A glutamate sits on a strand of our target, with other acidic side chains close by and a leucine on the neighboring loop. That cluster is the heart of the site we are looking at. The target is a [ribosomal protein S18]-alanine N-acetyltransferase from Paracoccaceae, and the binder is a nanobody. Every structure and binding outcome you will see is computed, and none is measured.

Here is the target: MMQPGVHVSAVPGCFAMGRLVLDELEILTVACAVEAQRRGLARQVMLSLFEPSAVLGARSVFLEVAADNVPALGLYKSLEFEQVGRRSGYYQRRDGTKCDALILRKSLT

And here is the starting nanobody: DVQLQESGGGLVQAGGSLRLSCAASGSFDDFRRVGWWRQAPGKEREFVARIFAHVYRELADSVKGRFTISIDSAENTLALQMNRLKPEDTAVYYCFAVGNDEYWGQGTQVTVSS

Predicted starting complex, target first:
């Protein structure tokens, strides 16, 4: 899919995708195969996404993540994201339960 | 295509207040980023305020403590409350919304006299 401002960073087993609009990069997807997760590859593909976006004018990075997504929260904490908001019950699970969305932000300046 | 229309601009004395509104032809609930930018004569357009994902509000340093941004979901409007206005706030103010594309209003003039 080819949308304006979409950027992808990839290595074998792991990729990240973001969309830069104005001065903000939104992370759309981060995905790693299970066998790739313990090698810091998710962190590397995220950093490889940030640097070119900053050259293109990004001043901040935003994302939404499920509050129960412990691996992703750990990654984002290691990348110095901070929580700036919470949307109660934003995600609805198949069993009818709900999960909050956390809004995280990182400065690139 | 989404259409945005600003209202509430005008002439005000320094120290005064104005409230800008932005109406959209679609629901603001469908946009993950909404906000206000402004452009003074001879200057580049600059960030004023934004809301990300309906919960995170950010204001430019130059307007912190004076401006407030909000969404009224019942009225489907994005508002910018501007208090303690200064002559340097004089500009055309643009509403913006970002979804699959970016959308901009036509702008509303705010003029702050000494």
């Amino acid at each position: 899919m080819m949308q304006p401002g979409v950027h992808v960073s990839a290595v074998p087993g792991c990729f990240a995708m973001g969309r830069l609009v104005l001065d903000e990069l939104e992370i759309l997807t981060v995905a790693c195969a299970v066998e790739a997760q313990r090698r810091g590859l998710a962190r590397q593909v995220m950093l490889s996404l940030f640097e070119p976006s900053a050259v293109l004018g990004a001043r901040s990075v935003f994302l939404e993540v499920a509050a129960d997504n412990v691996p992703a929260l750990g990654l984002y904490k290691s990348l110095e994201f901070e929580q700036v908001g919470r949307r109660s019950g934003y995600y609805q699970r198949r069993d009818g339960t709900k999960c909050d969305a956390l809004i995280l932000r990182k400065s690139l300046t | 295509d989404v259409q945005l229309q600003e209202s509430g601009g005008g002439l005000v004395q320094a120290g005064g207040s104005l409230r800008l509104s932005c109406a959209a032809s679609g629901s603001f609930d469908d946009f993950r980023r909404v906000g206000w930018w402004r452009q003074a004569p001879g200057k580049e357009r600059e960030f004023v305020a934004r809301i990300f994902a309906h919960v995170y509000r950010e204001l430019a340093d130059s307007v912190k403590g004076r401006f407030t941004i909000s969404i009224d979901s019942a009225e489907n409007t994005l508002a910018l409350q501007m208090n303690r206005l200064k002559p340097e706030d004089t500009a055309v103010y643009y509403c913006f919304a970002v979804g699959n594309d970016e959308y901009w209003g036509q702008g509303t003039q705010v003029t702050v006299s000494s």

Numbering runs sequentially along each chain, with no antibody scheme. Our glutamate is target E24, and its acidic companions are D23, E26 and E64. To one side lie the target's R19, V21 and L22, and to the other its F62, V84, I103, R87 and R105. At the start, the binder meets the acids with R32 and R33 from CDR1 and R50 from CDR2. The rest of CDR2 covers the F62 side, while CDR3 and the framework cover the L22 side. Mutations are always in the binder, and each round builds on the best design so far.

We begin with F52->Y + E102->A. F52, in CDR2, rests against target E26, F62 and I103, and E102, in CDR3, against target V21. Introduce these and what you get is a predicted improvement in binding, so we keep both. Y52 stays on F62 and I103 and hydrogen bonds to E26, while A102 only grazes target P4 and V21. The new hydroxyl may help, as may having one less acid near an acidic site, but we cannot separate the two.

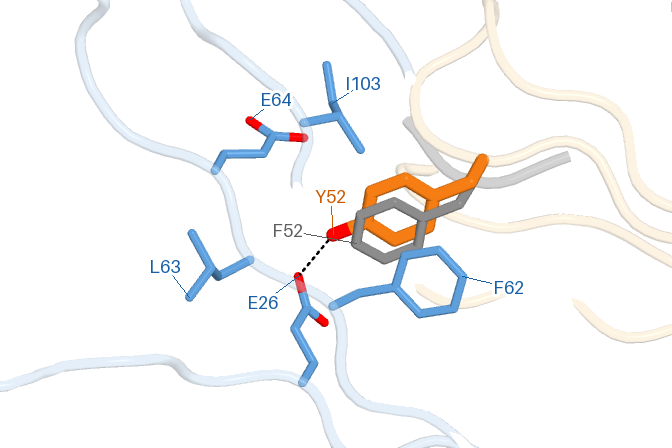
F52->Y near target E26, F62 and I103, with the old side chain in gray, the new one in orange and the target's residues in blue. Only one of the repeated predictions is pictured each time, with dashes for its possible hydrogen bonds; a bond that most other predictions lack is treated as absent in the text.

Next comes Y52->D + A102->S, at those same positions, replacing the ring that bonds to target E26 and the alanine that grazes V21. In this variant, predicted recognition of the target is far poorer. The model cannot place the binder reliably, so there are no contacts to read. Plausibly, aspartate gives up the ring's packing and brings a negative charge up against E26.

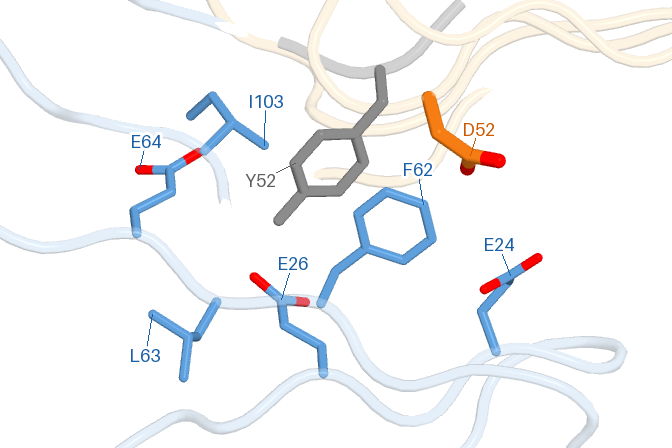
Y52->D beside target E26, F62, E64 and I103.

Now take R50->F + D101->E + A102->G. R50 forms salt bridges with target D23 and E24, while D101 in CDR3 brushes target R19 and A102 brushes P4 and V21. After these mutations, the binder is expected to hold on far more loosely than the best design so far. Again there is no trustworthy structure. Phenylalanine cannot pair with acids, which makes position 50 the natural suspect.

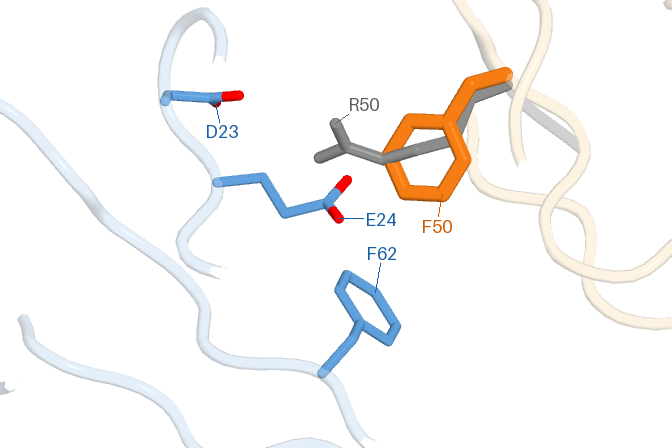
R50->F with target D23, E24 and F62.

The next round is R33->K + E58->Q + D101->E. R33 pairs with target E24 and E26, E58 in CDR2 pairs with target R105, and D101 hardly reaches R19. Predicted affinity decreases sharply, and the binding position is uncertain. Lysine keeps the charge but changes its geometry, and glutamine cannot make a salt bridge. Either could matter.

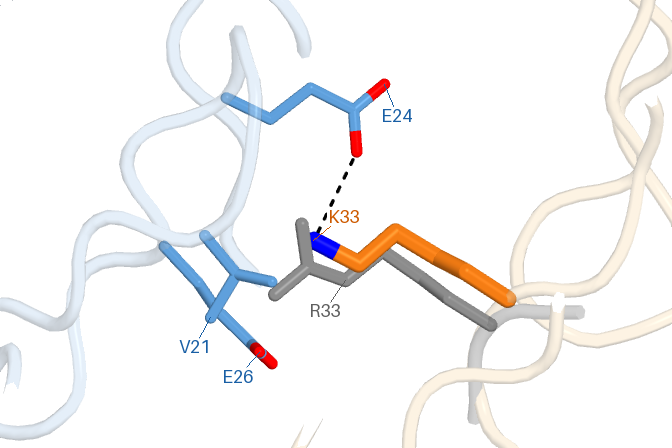
R33->K with target V21, E24 and E26.

Consider R33->N + Y52->I + A53->R. Here we replace the arginine on target E24 and E26, the tyrosine on E26, F62 and I103, and a CDR2 alanine just within reach of E64, R87 and I103. The combination is predicted to be unfavorable for binding. N33 hydrogen bonds to E24, and R53 forms salt bridges with E26 and E64, though binder R32 loses its own to E64. I52 lies against E24 and F62, without the hydrogen bond or the I103 contact. Losing the ring may outweigh what the new arginine offers.

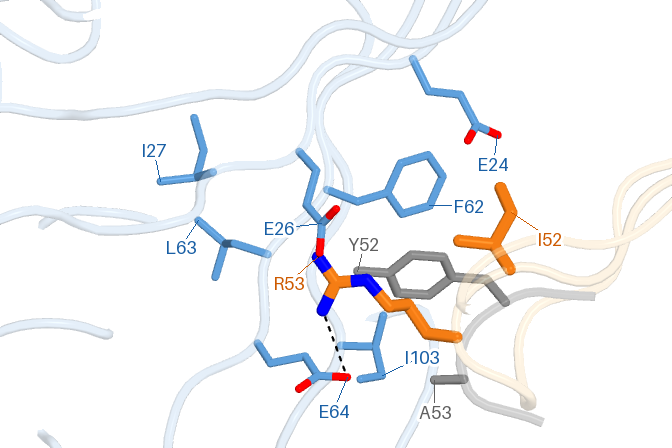
A53->R + Y52->I among target E24, E26, F62, E64 and I103.

What about R33->K + Y52->I? Once more, the old residues are the arginine paired with target E24 and E26 and the tyrosine on F62 and I103. Computed binding is greatly reduced, with no dependable placement. Both substitutions have now appeared twice in weaker designs, though neither has been tried alone.

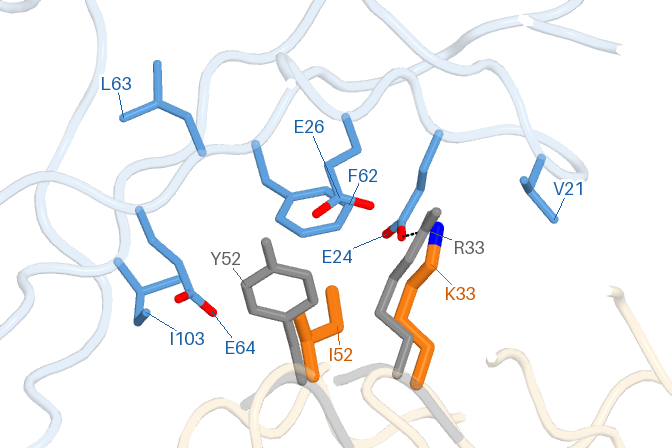
Y52->I + R33->K near target E24, E26, F62 and I103.

Now a single mutation, R33->T, which takes away that arginine's salt bridges to target E24 and E26. Introduce it and you get a predicted improvement in binding, so T33 is carried forward. The threonine hydrogen bonds to E24 and sits against it. Binder R32 now leans on E26 and is no longer close to the like-charged target R87. In CDR3, N100 gains a hydrogen bond to target R19, and A102 reaches L22. My inference is that a compact polar residue serves E24 while letting its neighbors settle.

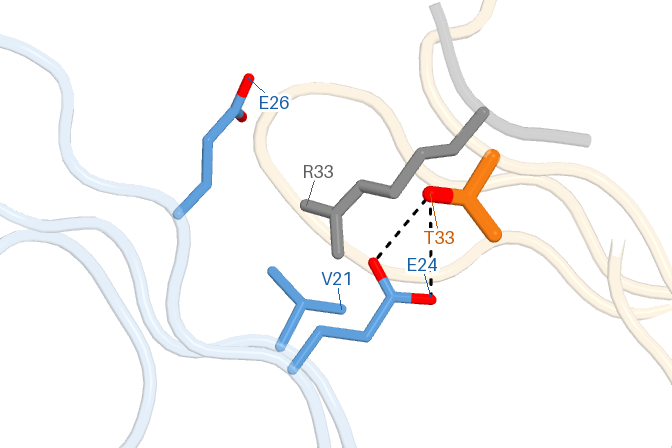
R33->T with target V21, E24 and E26.

We move to Y56->M + E58->W + G99->Q. Y56, in CDR2, lies across target F62, V84 and R105. E58 pairs with R105, and G99, in CDR3, skims target R19 and V21. In this variant, modelled recognition is much poorer, and no reliable complex emerges. Removing both a flat ring and a counter-charge from around R105 is a plausible cause.

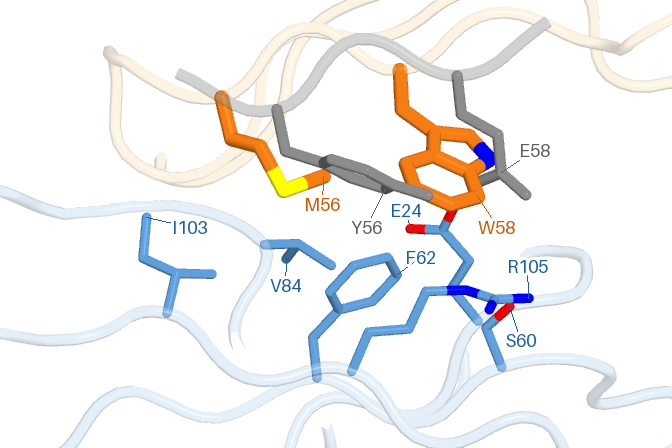
Y56->M + E58->W near target F62, V84 and R105.

Then there is R50->K + Y52->F + G99->K. R50 spans target D23 and E24, Y52 bonds to E26, and G99 has only slight contact with R19 and V21. After these mutations, the predicted hold on the target is far looser. K50 keeps the salt bridge to E24 but misses D23. F52 keeps its packing on F62 and I103 without the hydrogen bond, and K99 just brushes the positively charged R19. Arginine's broad head may span neighboring acids in a way lysine cannot, although the blame could be shared.

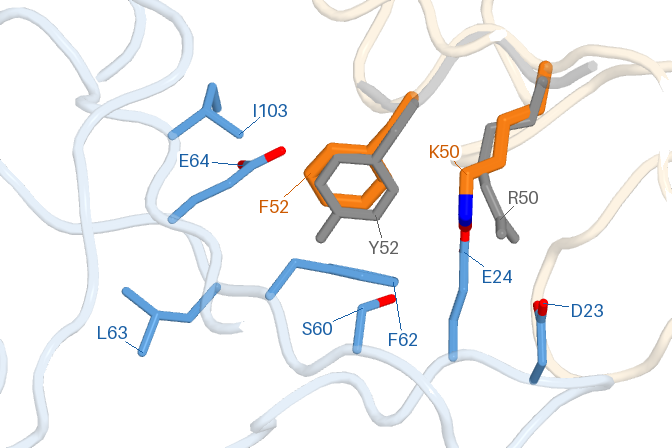
Y52->F + R50->K with target D23, E24, F62 and I103.

Let's turn to CDR3, with V98->I + G99->N + N100->E. V98 touches target V21, G99 skims R19 and V21, and N100 hydrogen bonds to R19. Predicted affinity increases relative to the best design so far, and all three stay. I98 reaches L22 as well as V21, E100 lies against R19 with no salt bridge modelled, and N99 makes little contact. Fuller hydrophobic packing and a complementary charge are both reasonable explanations. Notice that binder Y52 loses its hydrogen bond to E26 here, so a gain does not require that bond.

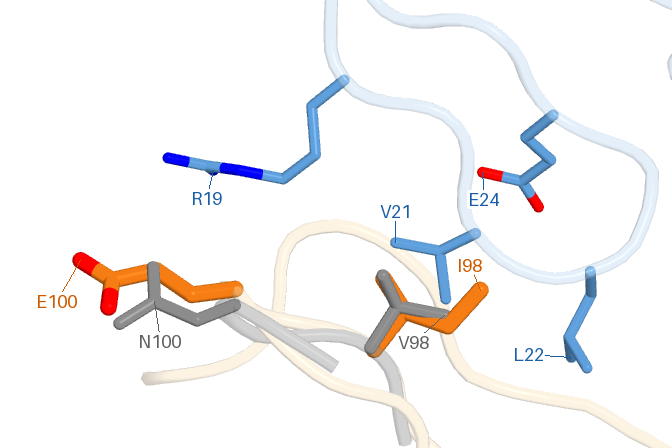
V98->I + N100->E beside target R19, V21 and L22.

Next is T33->R, putting the original arginine where threonine now hydrogen bonds to target E24. This is predicted to be strongly unfavorable for binding. R33 does form a salt bridge with E24 and a hydrogen bond to the V21 backbone, but it sits near the target's positive R19. Meanwhile binder R32 loses its salt bridge to E24, E100 leaves R19, and A102 leaves L22. We have now isolated this position in both directions, and the arginine appears to cost its neighbors more than it contributes.

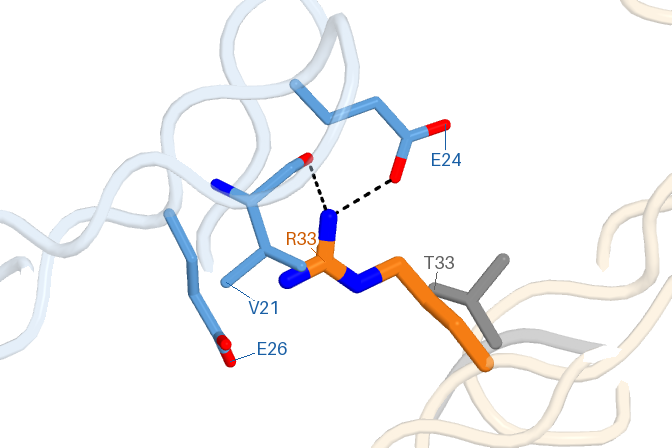
T33->R with target V21, E24 and E26.

Now Y56->K + E100->S. Y56 covers target F62, V84 and R105, and E100 rests on target R19. Predicted binding is much reduced, and the model settles on no convincing arrangement. Lysine would put a positive charge beside R105 in place of a ring, and serine would withdraw the acid from R19.

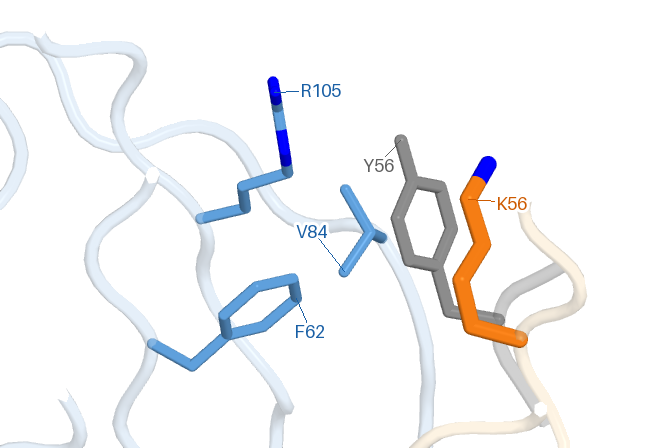
Y56->K near target F62, V84 and R105.

Take A53->R + H54->G + D101->Q. A53 touches target I103, its neighbor H54 grazes target R87, and D101 grazes V21. Introduce these and the prediction is an improvement in binding, so they are carried forward. R53 forms salt bridges with E26 and E64, despite being close to R87. G54 has no lasting contact, and Q101 remains peripheral. Binder Y52 regains its hydrogen bond to E26, and V55 settles on I103. We saw R53 earlier in a weaker design, so its value probably depends on its company, which here includes a ring at 52 and a flexible glycine at 54.

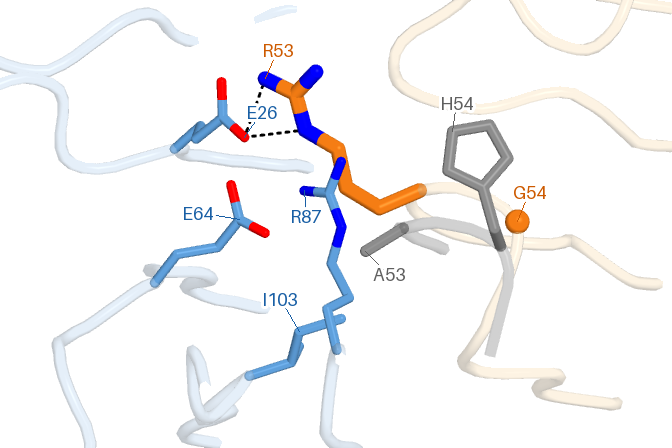
A53->R + H54->G with target E26, E64, R87 and I103.

Here is R50->G + Y56->F. R50 pairs with target D23 and E24 and leans on F62, while Y56 lies on F62, V84 and R105. In this variant, predicted recognition is far poorer. F56 keeps the same partners, but G50 makes no sustained contact. The binder shifts, and Y52 and V55 lose their packing on target E26 and I103, respectively. That points toward R50 as an anchor, though the lost hydroxyl at 56 may contribute.

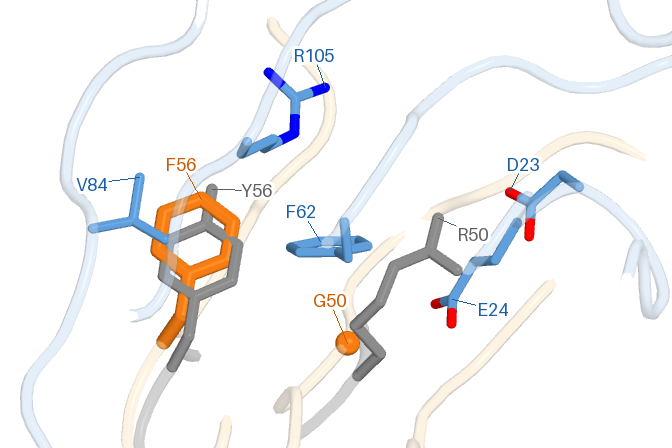
Y56->F + R50->G near target D23, E24, F62, V84 and R105.

Now R53->K + E58->P. R53 pairs with target E26 and E64, and E58 with target R105. After these mutations, the binder is expected to hold on more loosely than the best design so far. K53 preserves both salt bridges, whereas P58 loses touch with the target. Binder W37 also comes off L22, and Y52 no longer packs against E26. The missing charge at 58, or proline's constraint on the backbone, seems the likelier cause.

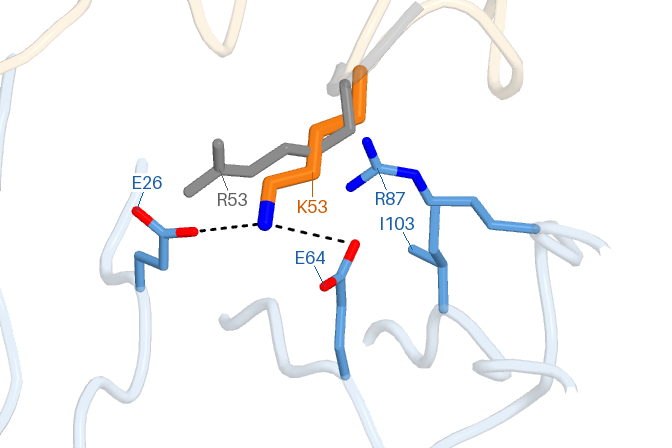
R53->K with target E26, E64, R87 and I103.

Consider R32->Q + Y56->D + E58->R. R32 pairs with target E24 and E26 and hydrogen bonds to the backbone of R19 and E24. Y56 covers F62, V84 and R105, and E58 pairs with R105. Predicted affinity decreases steeply, with no credible structure to inspect. Each change is chemically suspect: a charge is removed from the acidic cluster, an acid lands on a hydrophobic surface, and an arginine faces an arginine.

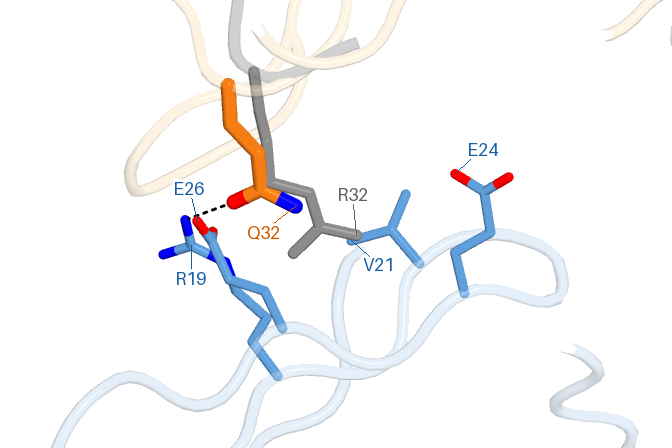
R32->Q with target R19, V21, E24 and E26.

The best design overall, then, is the one we reached with A53->R + H54->G + D101->Q. It also carries R33->T + F52->Y + V98->I + G99->N + N100->E + E102->A. It is predicted to bind far better than the start, with a confidently modelled interface.

Here is its sequence: DVQLQESGGGLVQAGGSLRLSCAASGSFDDFRTVGWWRQAPGKEREFVARIYRGVYRELADSVKGRFTISIDSAENTLALQMNRLKPEDTAVYYCFAINEQAYWGQGTQVTVSS

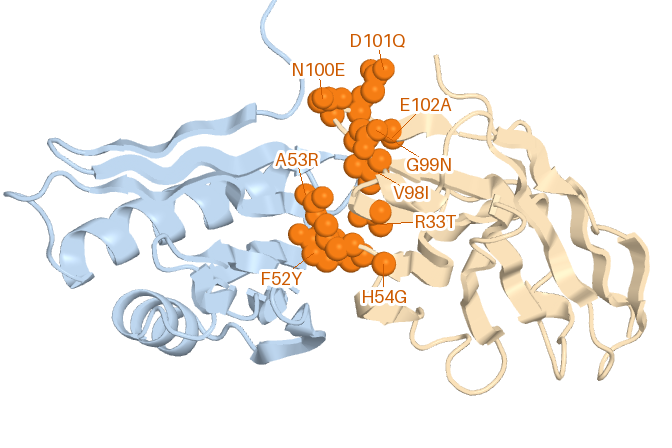
The whole final complex, with the target in pale blue, the binder in pale orange and the side chains that differ from the start as orange spheres.

So what does this target want? For its acidic cluster, the predictions favor well-placed arginines: binder R32 on E24 and E26, R50 on D23 and E24, and R53 on E26 and E64. At binder position 33 they favor a small polar threonine, which is the one preference we tested in isolation. They favor aromatic rings at 52 and 56 over the target's F62, I103 and V84, and an acid at 58 facing its R105. Around target V21 and L22, they favor the hydrophobic cover of binder W37, F96, I98, A102 and W104, with E100 beside target R19.

The predictions argue against replacing R50, giving up either ring or removing the acid at 58, though those changes always came with others. They also argue against a long, positive side chain at 33, however inviting its salt bridge to target E24 may look.